# Editing a minibinder against a stress-response A/B barrel protein

The target is a stress-response A/B barrel domain-containing protein from Pseudomonadota.

Target sequence: MFRHIVLTRFKPDVSEAQIAQLYDRLSALIDRHPGARGFLGGRSTSREQMERGFLHGFTIDFDDWTALQAYADDPDHRALSAELVESAIGGRDGLIVLDIEVPGQDDPAKP

Starting binder: LPPLPGLSPEQQAELERLVAEPDPAYEEAVRRDPSLASAYGDPRELYRVLAQYDSAELQSEAFEIYLEHRRRVAQ

Predicted structure:
């Protein structure tokens, strides 16, 4: 399983309502992808204040690379991704994208 | 406020003025419709966010976008 993580520096003229709407549309898209689940999106509440301006992020869990690719190639995702980039200060430089392999549980045959 | 490297002296002075002096027209507009508020929040929060940027050019650009947004909202 992969945890897909997207952090964004939104332009300062973007509101929390606009971000929430974008995240709701992403969440609805994920509901239509059988290999994707667990959409969580929100604003950083870190007291460490080390976001480097990336105050908002979301996560999605994908079963495998095939599921992630199917999501990436969805025209509705491409449209939402374009909106995200348009809304980011610096365009694509306002995005950080990570795919973390979630450590699998031990094989059931393992002790 | 410690100066931000991407802000000109004029931009820095404007940021400090915004921190010190609420704009009644802007505050009223946001109170009536909170969806008009920047996700960056008030000018002090904006300062904190911009201080973390790794690009002086983006600091300047972001500040100008914020000013223009506040101006539009206050109309």
């Amino acid at each position: 399983m992969f945890r897909h993580i997207v952090l964004t520096r939104f332009k300062p003229d973007v509101s929390e309502a606009q971000i929430a709407q974008l995240y709701d549309r992403l969440s609805a898209l994920i509901d239509r992808h059988p290999g994707a689940r667990g959409f969580l999106g929100g604003r950083s509440t870190s007291r460490e204040q080390m976001e480097r301006g990336f105050l908002h992020g979301f996560t999605i869990d994908f079963d495998d690379w095939t599921a992630l690719q199917a999501y990436a190639d969805d025209p509705d995702h491409r449209a939402l991704s374009a909106e995200l980039v348009e809304s980011a200060i610096g365009g694509r430089d306002g995005l950080i994208v990570l795919d973390i392999e979630v450590p699998g549980q031990d094989d059931p045959a393992k002790p | 406020l410690p100066p931000l490297p991407g802000l000109s002296p004029e931009q820095q002075a404007e940021l400090e003025r915004l921190v010190a002096e609420p704009d009644p027209a802007y505050e009223e507009a946001v109170r009536r419709d909170p969806s008009l508020a920047s996700a960056y929040g008030d000018p002090r929060e904006l300062y904190r966010v911009l201080a973390q940027y790794d690009s002086a050019e983006l600091q300047s650009e972001a500040f100008e976008i914020y000013l223009e947004h506040r101006r539009r909202v206050a109309q």

The structures here are computed rather than measured, so read every effect on binding as a prediction.

## The binder's third and fourth helices

Problem: What happens on changing arginine 72 to lysine, in the binder's fourth helix?

Solution: Predicted binding is about the same, so the starting binder remains the working design. Both side chains are positively charged, and neither keeps a lasting contact with the target in these models.

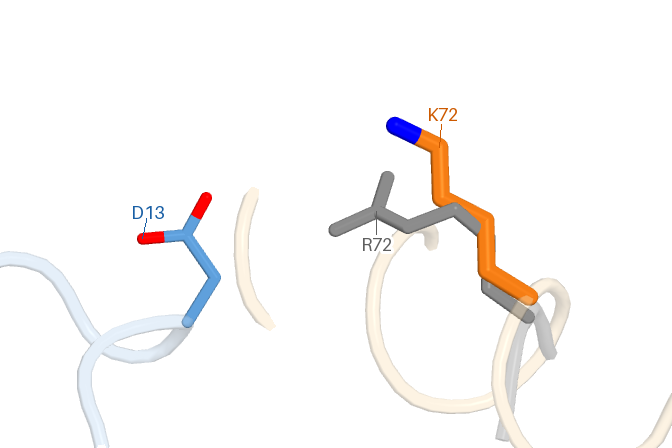
Arginine 72 to lysine near target Asp13, with the old side chain gray, the new one orange and target residues blue. Dashes in these pictures mark polar contacts in a single prediction; a bond that most other predictions lack is treated as absent in the text.

Problem: How about arginine 48 to glutamine, in the third helix?

Solution: This mutant is predicted to bind better and becomes the working design. Arg48 only grazes target Gln49, and Gln48 has no regular partner. The edit removes a positive charge near the interface, but the contacts do not explain the gain.

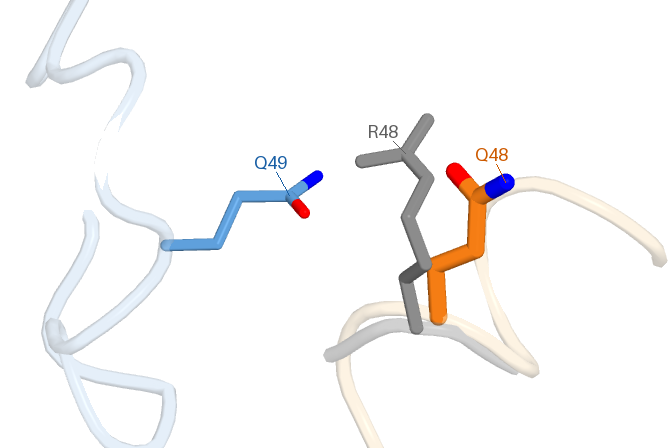
Arginine 48 to glutamine, with target Gln49.

## Around the target's Pro12 loop

Problem: What comes of combining tyrosine 40 to valine in a binder loop, glutamine 52 to leucine in the third helix, and tyrosine 66 to methionine in the fourth?

Solution: The mutant is predicted to bind far worse and cannot be placed reliably on the target. In the working design, Tyr40 hydrogen-bonds to the target backbone at Phe10, Gln52 does so at Glu51 and Arg52, and Tyr66 rests against target Pro12. Valine and leucine side chains cannot make those bonds, though no single edit can be blamed.

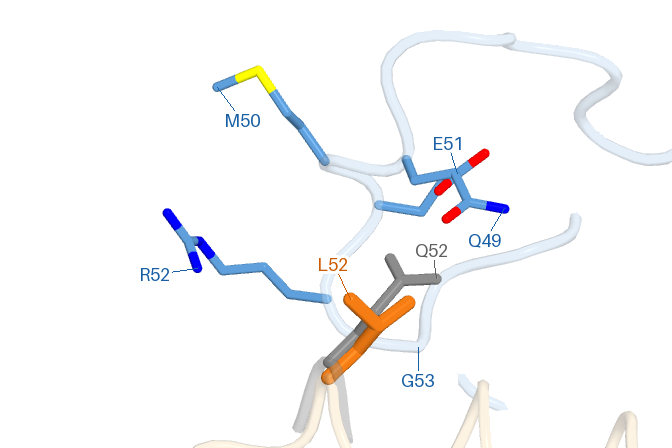
Glutamine 52 to leucine, with target Gln49 through Gly53.

Problem: What does tyrosine 66 to glutamate do by itself?

Solution: Predicted binding is far worse. Glu66 still touches target Pro12, but a charged carboxylate is probably a poor substitute for an aromatic face against proline. Elsewhere, binder Ala39 shifts its backbone hydrogen bond from target Val14 to Pro12 and leaves Ser15 and Glu16. A new bond from binder Gln48 to target Gln49 does not compensate.

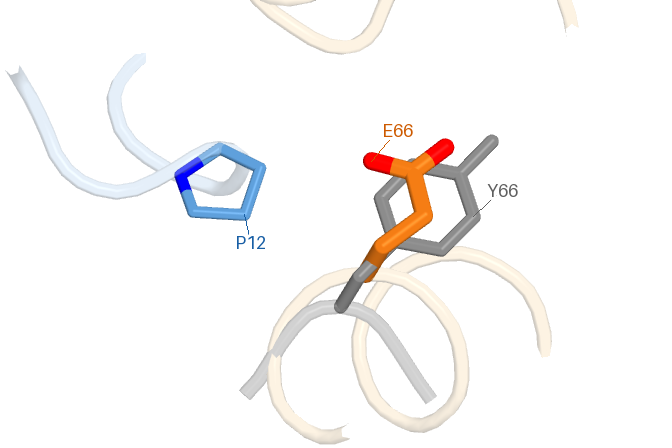
Tyrosine 66 to glutamate, with target Pro12.

Problem: Next door in the fourth helix, how does isoleucine 65 to alanine fare?

Solution: It is predicted to bind much worse, with no dependable model of the complex. Binder Ile65 lies across target Lys11, Pro12 and Asp13, a stretch that alanine's methyl group is probably too small to cover.

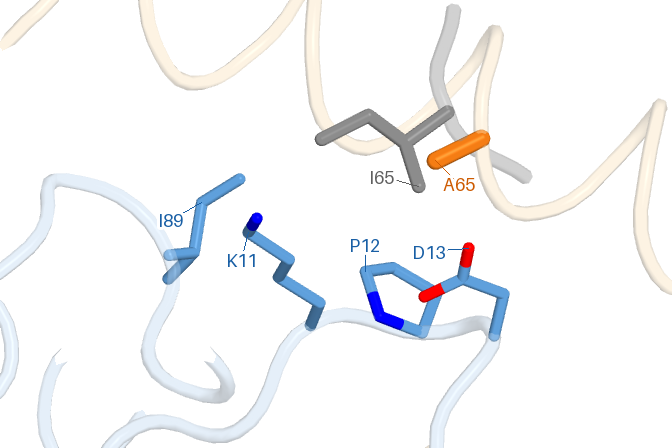
Isoleucine 65 to alanine, with target Lys11, Pro12, Asp13 and Ile89.

Problem: In the binder's loop, what follows from tyrosine 40 to tryptophan?

Solution: Far worse binding is predicted, and the mutant's placement is uncertain. Tyr40 fits against target Phe10 and Pro12 while hydrogen-bonding to the Phe10 backbone. Tryptophan is also aromatic, but it is bulkier and lacks the hydroxyl, so it likely cannot reproduce that arrangement.

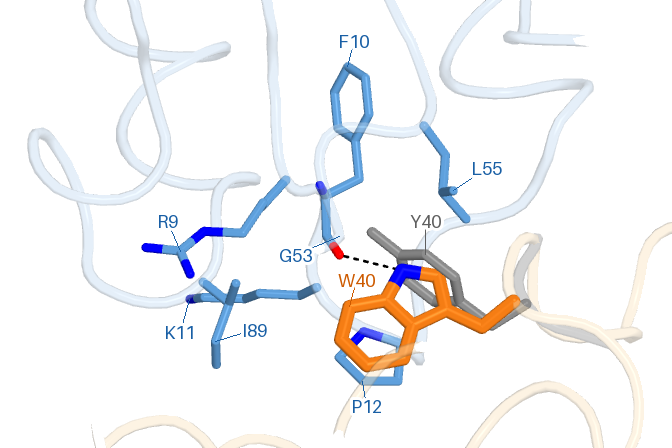
Tyrosine 40 to tryptophan, with target residues including Phe10, Pro12 and Leu55.

Problem: What is the effect of isoleucine 65 to leucine?

Solution: The mutant is predicted to bind far worse. Leu65 keeps target Lys11 and Pro12 but loses Asp13, and binder Tyr40 stops packing against target Phe10. Leucine matches isoleucine in size but branches differently. Taken with the alanine mutant, this suggests that the position needs a particular shape as well as nonpolar bulk.

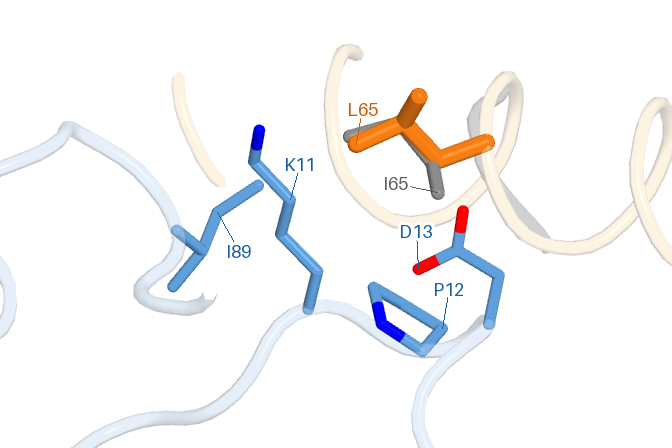
Isoleucine 65 to leucine, with target Lys11, Pro12, Asp13 and Ile89.

Problem: What about alanine 39 to leucine, in the binder's loop?

Solution: Predicted binding is better, and Leu39 joins the working design. Ala39 sits against target Ser15 and Glu16, whereas leucine reaches Phe10, Glu16 and Ile19. Its backbone keeps the hydrogen bonds to target Val14 and Arg43. The likely gain is hydrophobic contact with Phe10 and Ile19, which alanine is too short to make.

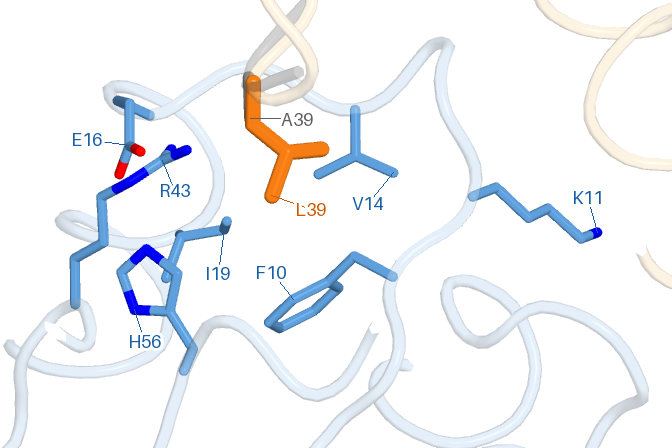
Alanine 39 to leucine, with target residues including Phe10, Glu16 and Ile19.

Problem: How does the neighboring edit, tyrosine 40 to leucine, turn out?

Solution: This one is predicted to bind worse. Leu40 still meets target Pro12, but the hydrogen bond to the Phe10 backbone disappears, and binder Gln52 loses contact with target Gln49. Nonpolar packing alone seems to do only part of tyrosine's job.

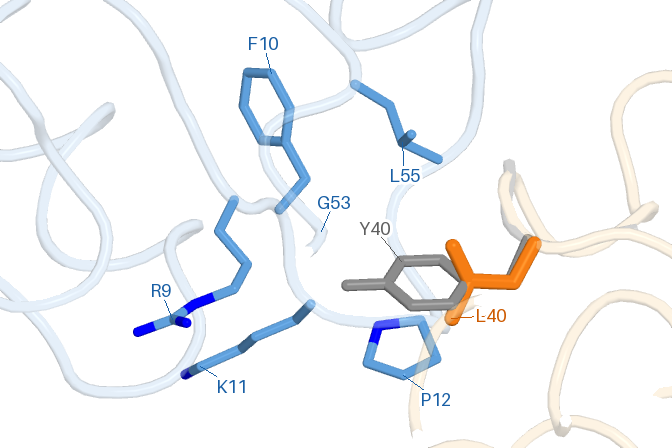
Tyrosine 40 to leucine, with target residues including Phe10, Pro12 and Leu55.

## The edge near target Ile89 and Gly90

Problem: What happens when aspartate 42 to asparagine, in the loop, accompanies leucine 58 to alanine and serine 60 to alanine, in the fourth helix?

Solution: The combination is predicted to bind better, and all three edits enter the working design. Binder positions 42 and 60 make no sustained target contact before or after. Leu58 skims target Arg9, Ile89 and Gly90, and Ala58 still brushes Arg9 and Ile89.

The clearer changes lie elsewhere. Binder Tyr40 gains packing against target Leu55, and binder Glu61 hydrogen-bonds to the backbone of target Gly90, while binder Tyr53 leaves target Ile89. Alanine suits helices and may help this one settle, but the edits cannot be credited separately.

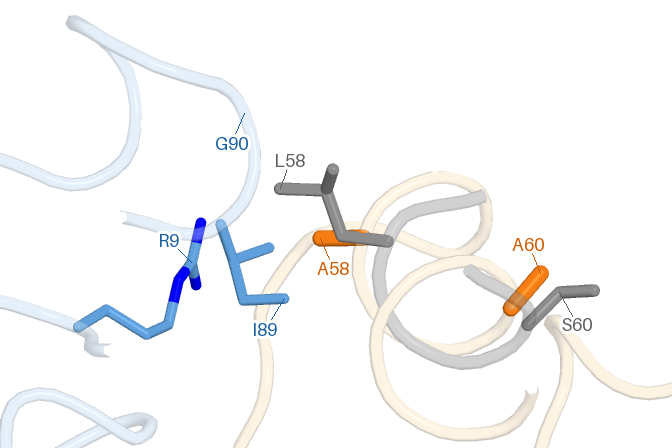
Leucine 58 to alanine and serine 60 to alanine, with target Arg9, Ile89 and Gly90.

## The surface around target Phe10 and Pro12

Problem: What does leucine 39 to phenylalanine do in the binder's loop?

Solution: It is predicted to bind worse. The ring adds packing with target Val14, Arg43 and Leu55, but gives up the packing and backbone bond that Leu39 now has with target Pro12. Binder Tyr40 loses target Leu55, and binder Gln52 and Glu61 lose their bonds to target Arg52 and Gly90, respectively. The extra bulk may nudge the rest of the interface out of position.

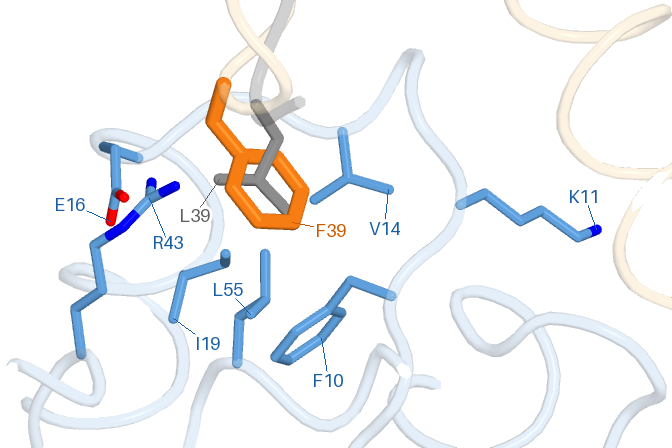
Leucine 39 to phenylalanine, with target residues including Phe10, Ile19 and Leu55.

Problem: In the fourth helix, what results from alanine 62 to phenylalanine?

Solution: Much worse binding is predicted. Either residue touches target Pro12 and Ile89, but the ring probably crowds a space suited to a methyl group. Although binder Tyr40 gains contacts with target Phe10 and Gly53, binder Leu39 loses its backbone bond to Pro12. Binder Gln52 also leaves target Gln49, and the salt bridge from binder Asp54 to target Arg9 breaks.

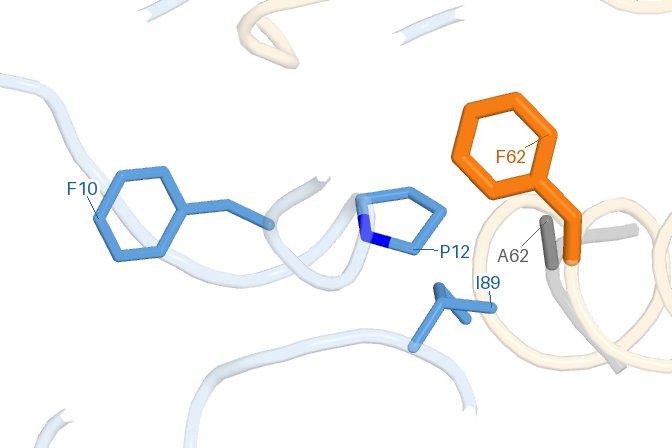
Alanine 62 to phenylalanine, with target Phe10, Pro12 and Ile89.

Problem: How does a mutant fare with leucine 39 to tryptophan, tyrosine 40 to glutamine and glutamine 52 to glutamate?

Solution: It is predicted to bind far worse. Trp39 spreads over more of the target and adds hydrogen bonds to its backbone at Phe10 and Lys11. However, binder Gln40 retains only the Pro12 contact, and binder Glu52 loses glutamine's bonds to the target backbone while bringing a negative charge near target Glu51. Any of these edits could contribute, and broader contact at one position does not guarantee a better prediction.

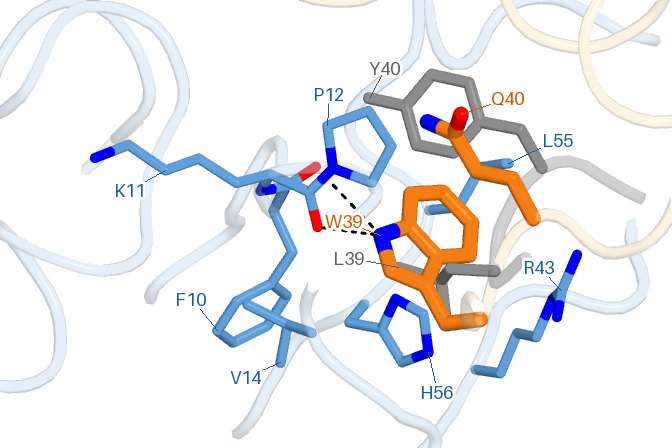
Leucine 39 to tryptophan and tyrosine 40 to glutamine, with target residues including Phe10, Pro12 and Leu55.

## The binder's loops

Problem: What is the joint effect of tyrosine 40 to aspartate and tyrosine 53 to glutamine, both in loops, and histidine 69 to tyrosine, in the fourth helix?

Solution: Predicted binding is far worse, and no trustworthy bound arrangement emerges. In the working design, Tyr40 engages target Phe10, Pro12 and Leu55, Tyr53 lies against target Arg9 and Gly53, and His69 meets target Asp13. Losing the loop tyrosines is a plausible cause, but this mutant does not isolate it.

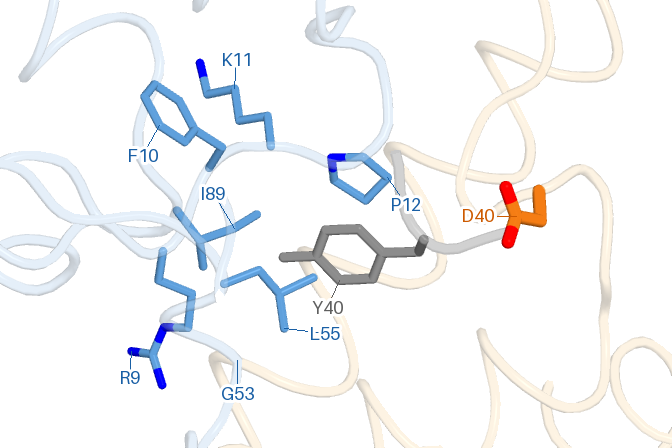
Tyrosine 40 to aspartate, overlaid on the working design's pose, with target residues including Phe10, Pro12 and Leu55.

Problem: What happens on reverting leucine 39 to alanine?

Solution: The reversion is predicted to bind worse. Ala39 returns to target Ser15 and gives up packing with Phe10, Pro12 and Ile19. Binder Ser35 gains a bond to target Ser15, binder Tyr40 trades packing on target Leu55 for Phe10, and binder Glu61 loses its bond to target Gly90. With alanine apparently too small and phenylalanine too bulky, a medium side chain seems to fit best.

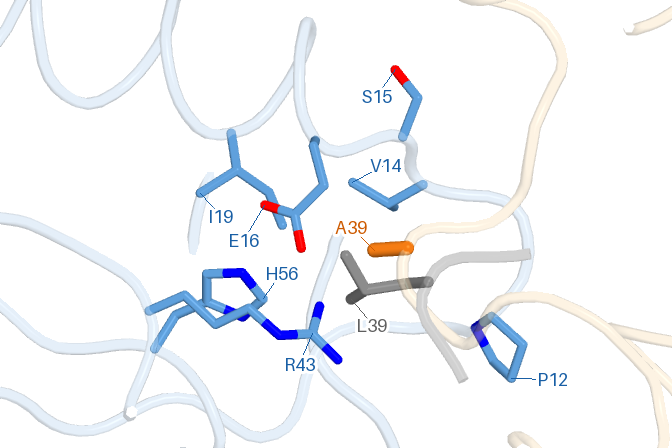
Leucine 39 to alanine, with target residues including Ser15, Glu16 and Ile19.

Problem: What about aspartate 54 to histidine, in the loop after the third helix?

Solution: This mutant is predicted to bind far worse. Asp54 forms a salt bridge with target Arg9, whereas His54 only brushes target Arg52. Binder Tyr40 also loses target Leu55. Histidine offers arginine no negative charge, which probably accounts for much of the drop.

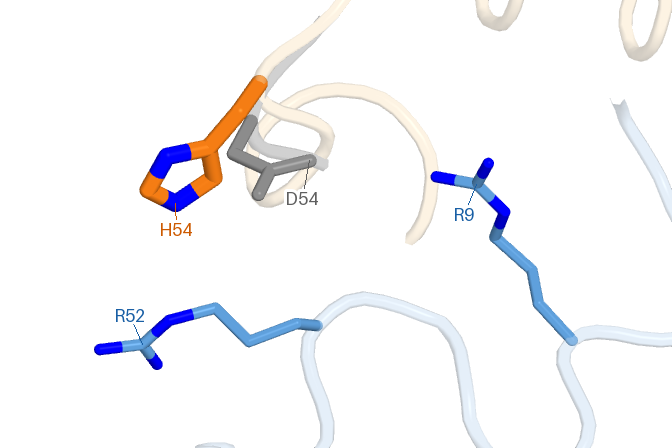
Aspartate 54 to histidine, with target Arg9 and Arg52.

## The whole interface

The best design carries arginine 48 to glutamine, alanine 39 to leucine, aspartate 42 to asparagine, leucine 58 to alanine and serine 60 to alanine. It is predicted to bind far better than the starting binder, and its interface is modeled with confidence.

Final binder: LPPLPGLSPEQQAELERLVAEPDPAYEEAVRRDPSLASLYGNPRELYQVLAQYDSAEAQAEAFEIYLEHRRRVAQ

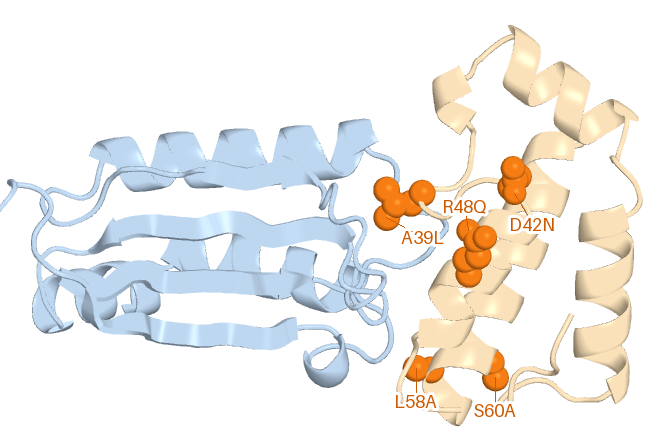
The final complex, with the target pale blue, the binder pale orange and side chains that differ from the start as orange spheres.

The predictions favor a binder that fits closely around the target's Pro12 loop. In the binder's own loop, that means a medium hydrophobic residue, Leu39, reaching target Phe10 and Ile19, beside Tyr40, which supplies both a ring and a hydrogen bond. In the fourth helix, they favor small Ala62, beta-branched Ile65 and aromatic Tyr66.

Around this core, they favor a negative charge at binder position 54, facing target Arg9. Binder Gln52 bonds to the target backbone, though it is never edited alone. Binder Arg72 pairs with target Asp13 in the final model, but its importance is unclear, given the earlier neutral edit to lysine.

The predictions argue against large rings at binder positions 39 and 62, replacing Tyr40, shrinking or reshaping Ile65, putting a negative charge at 66, and removing the one at 54.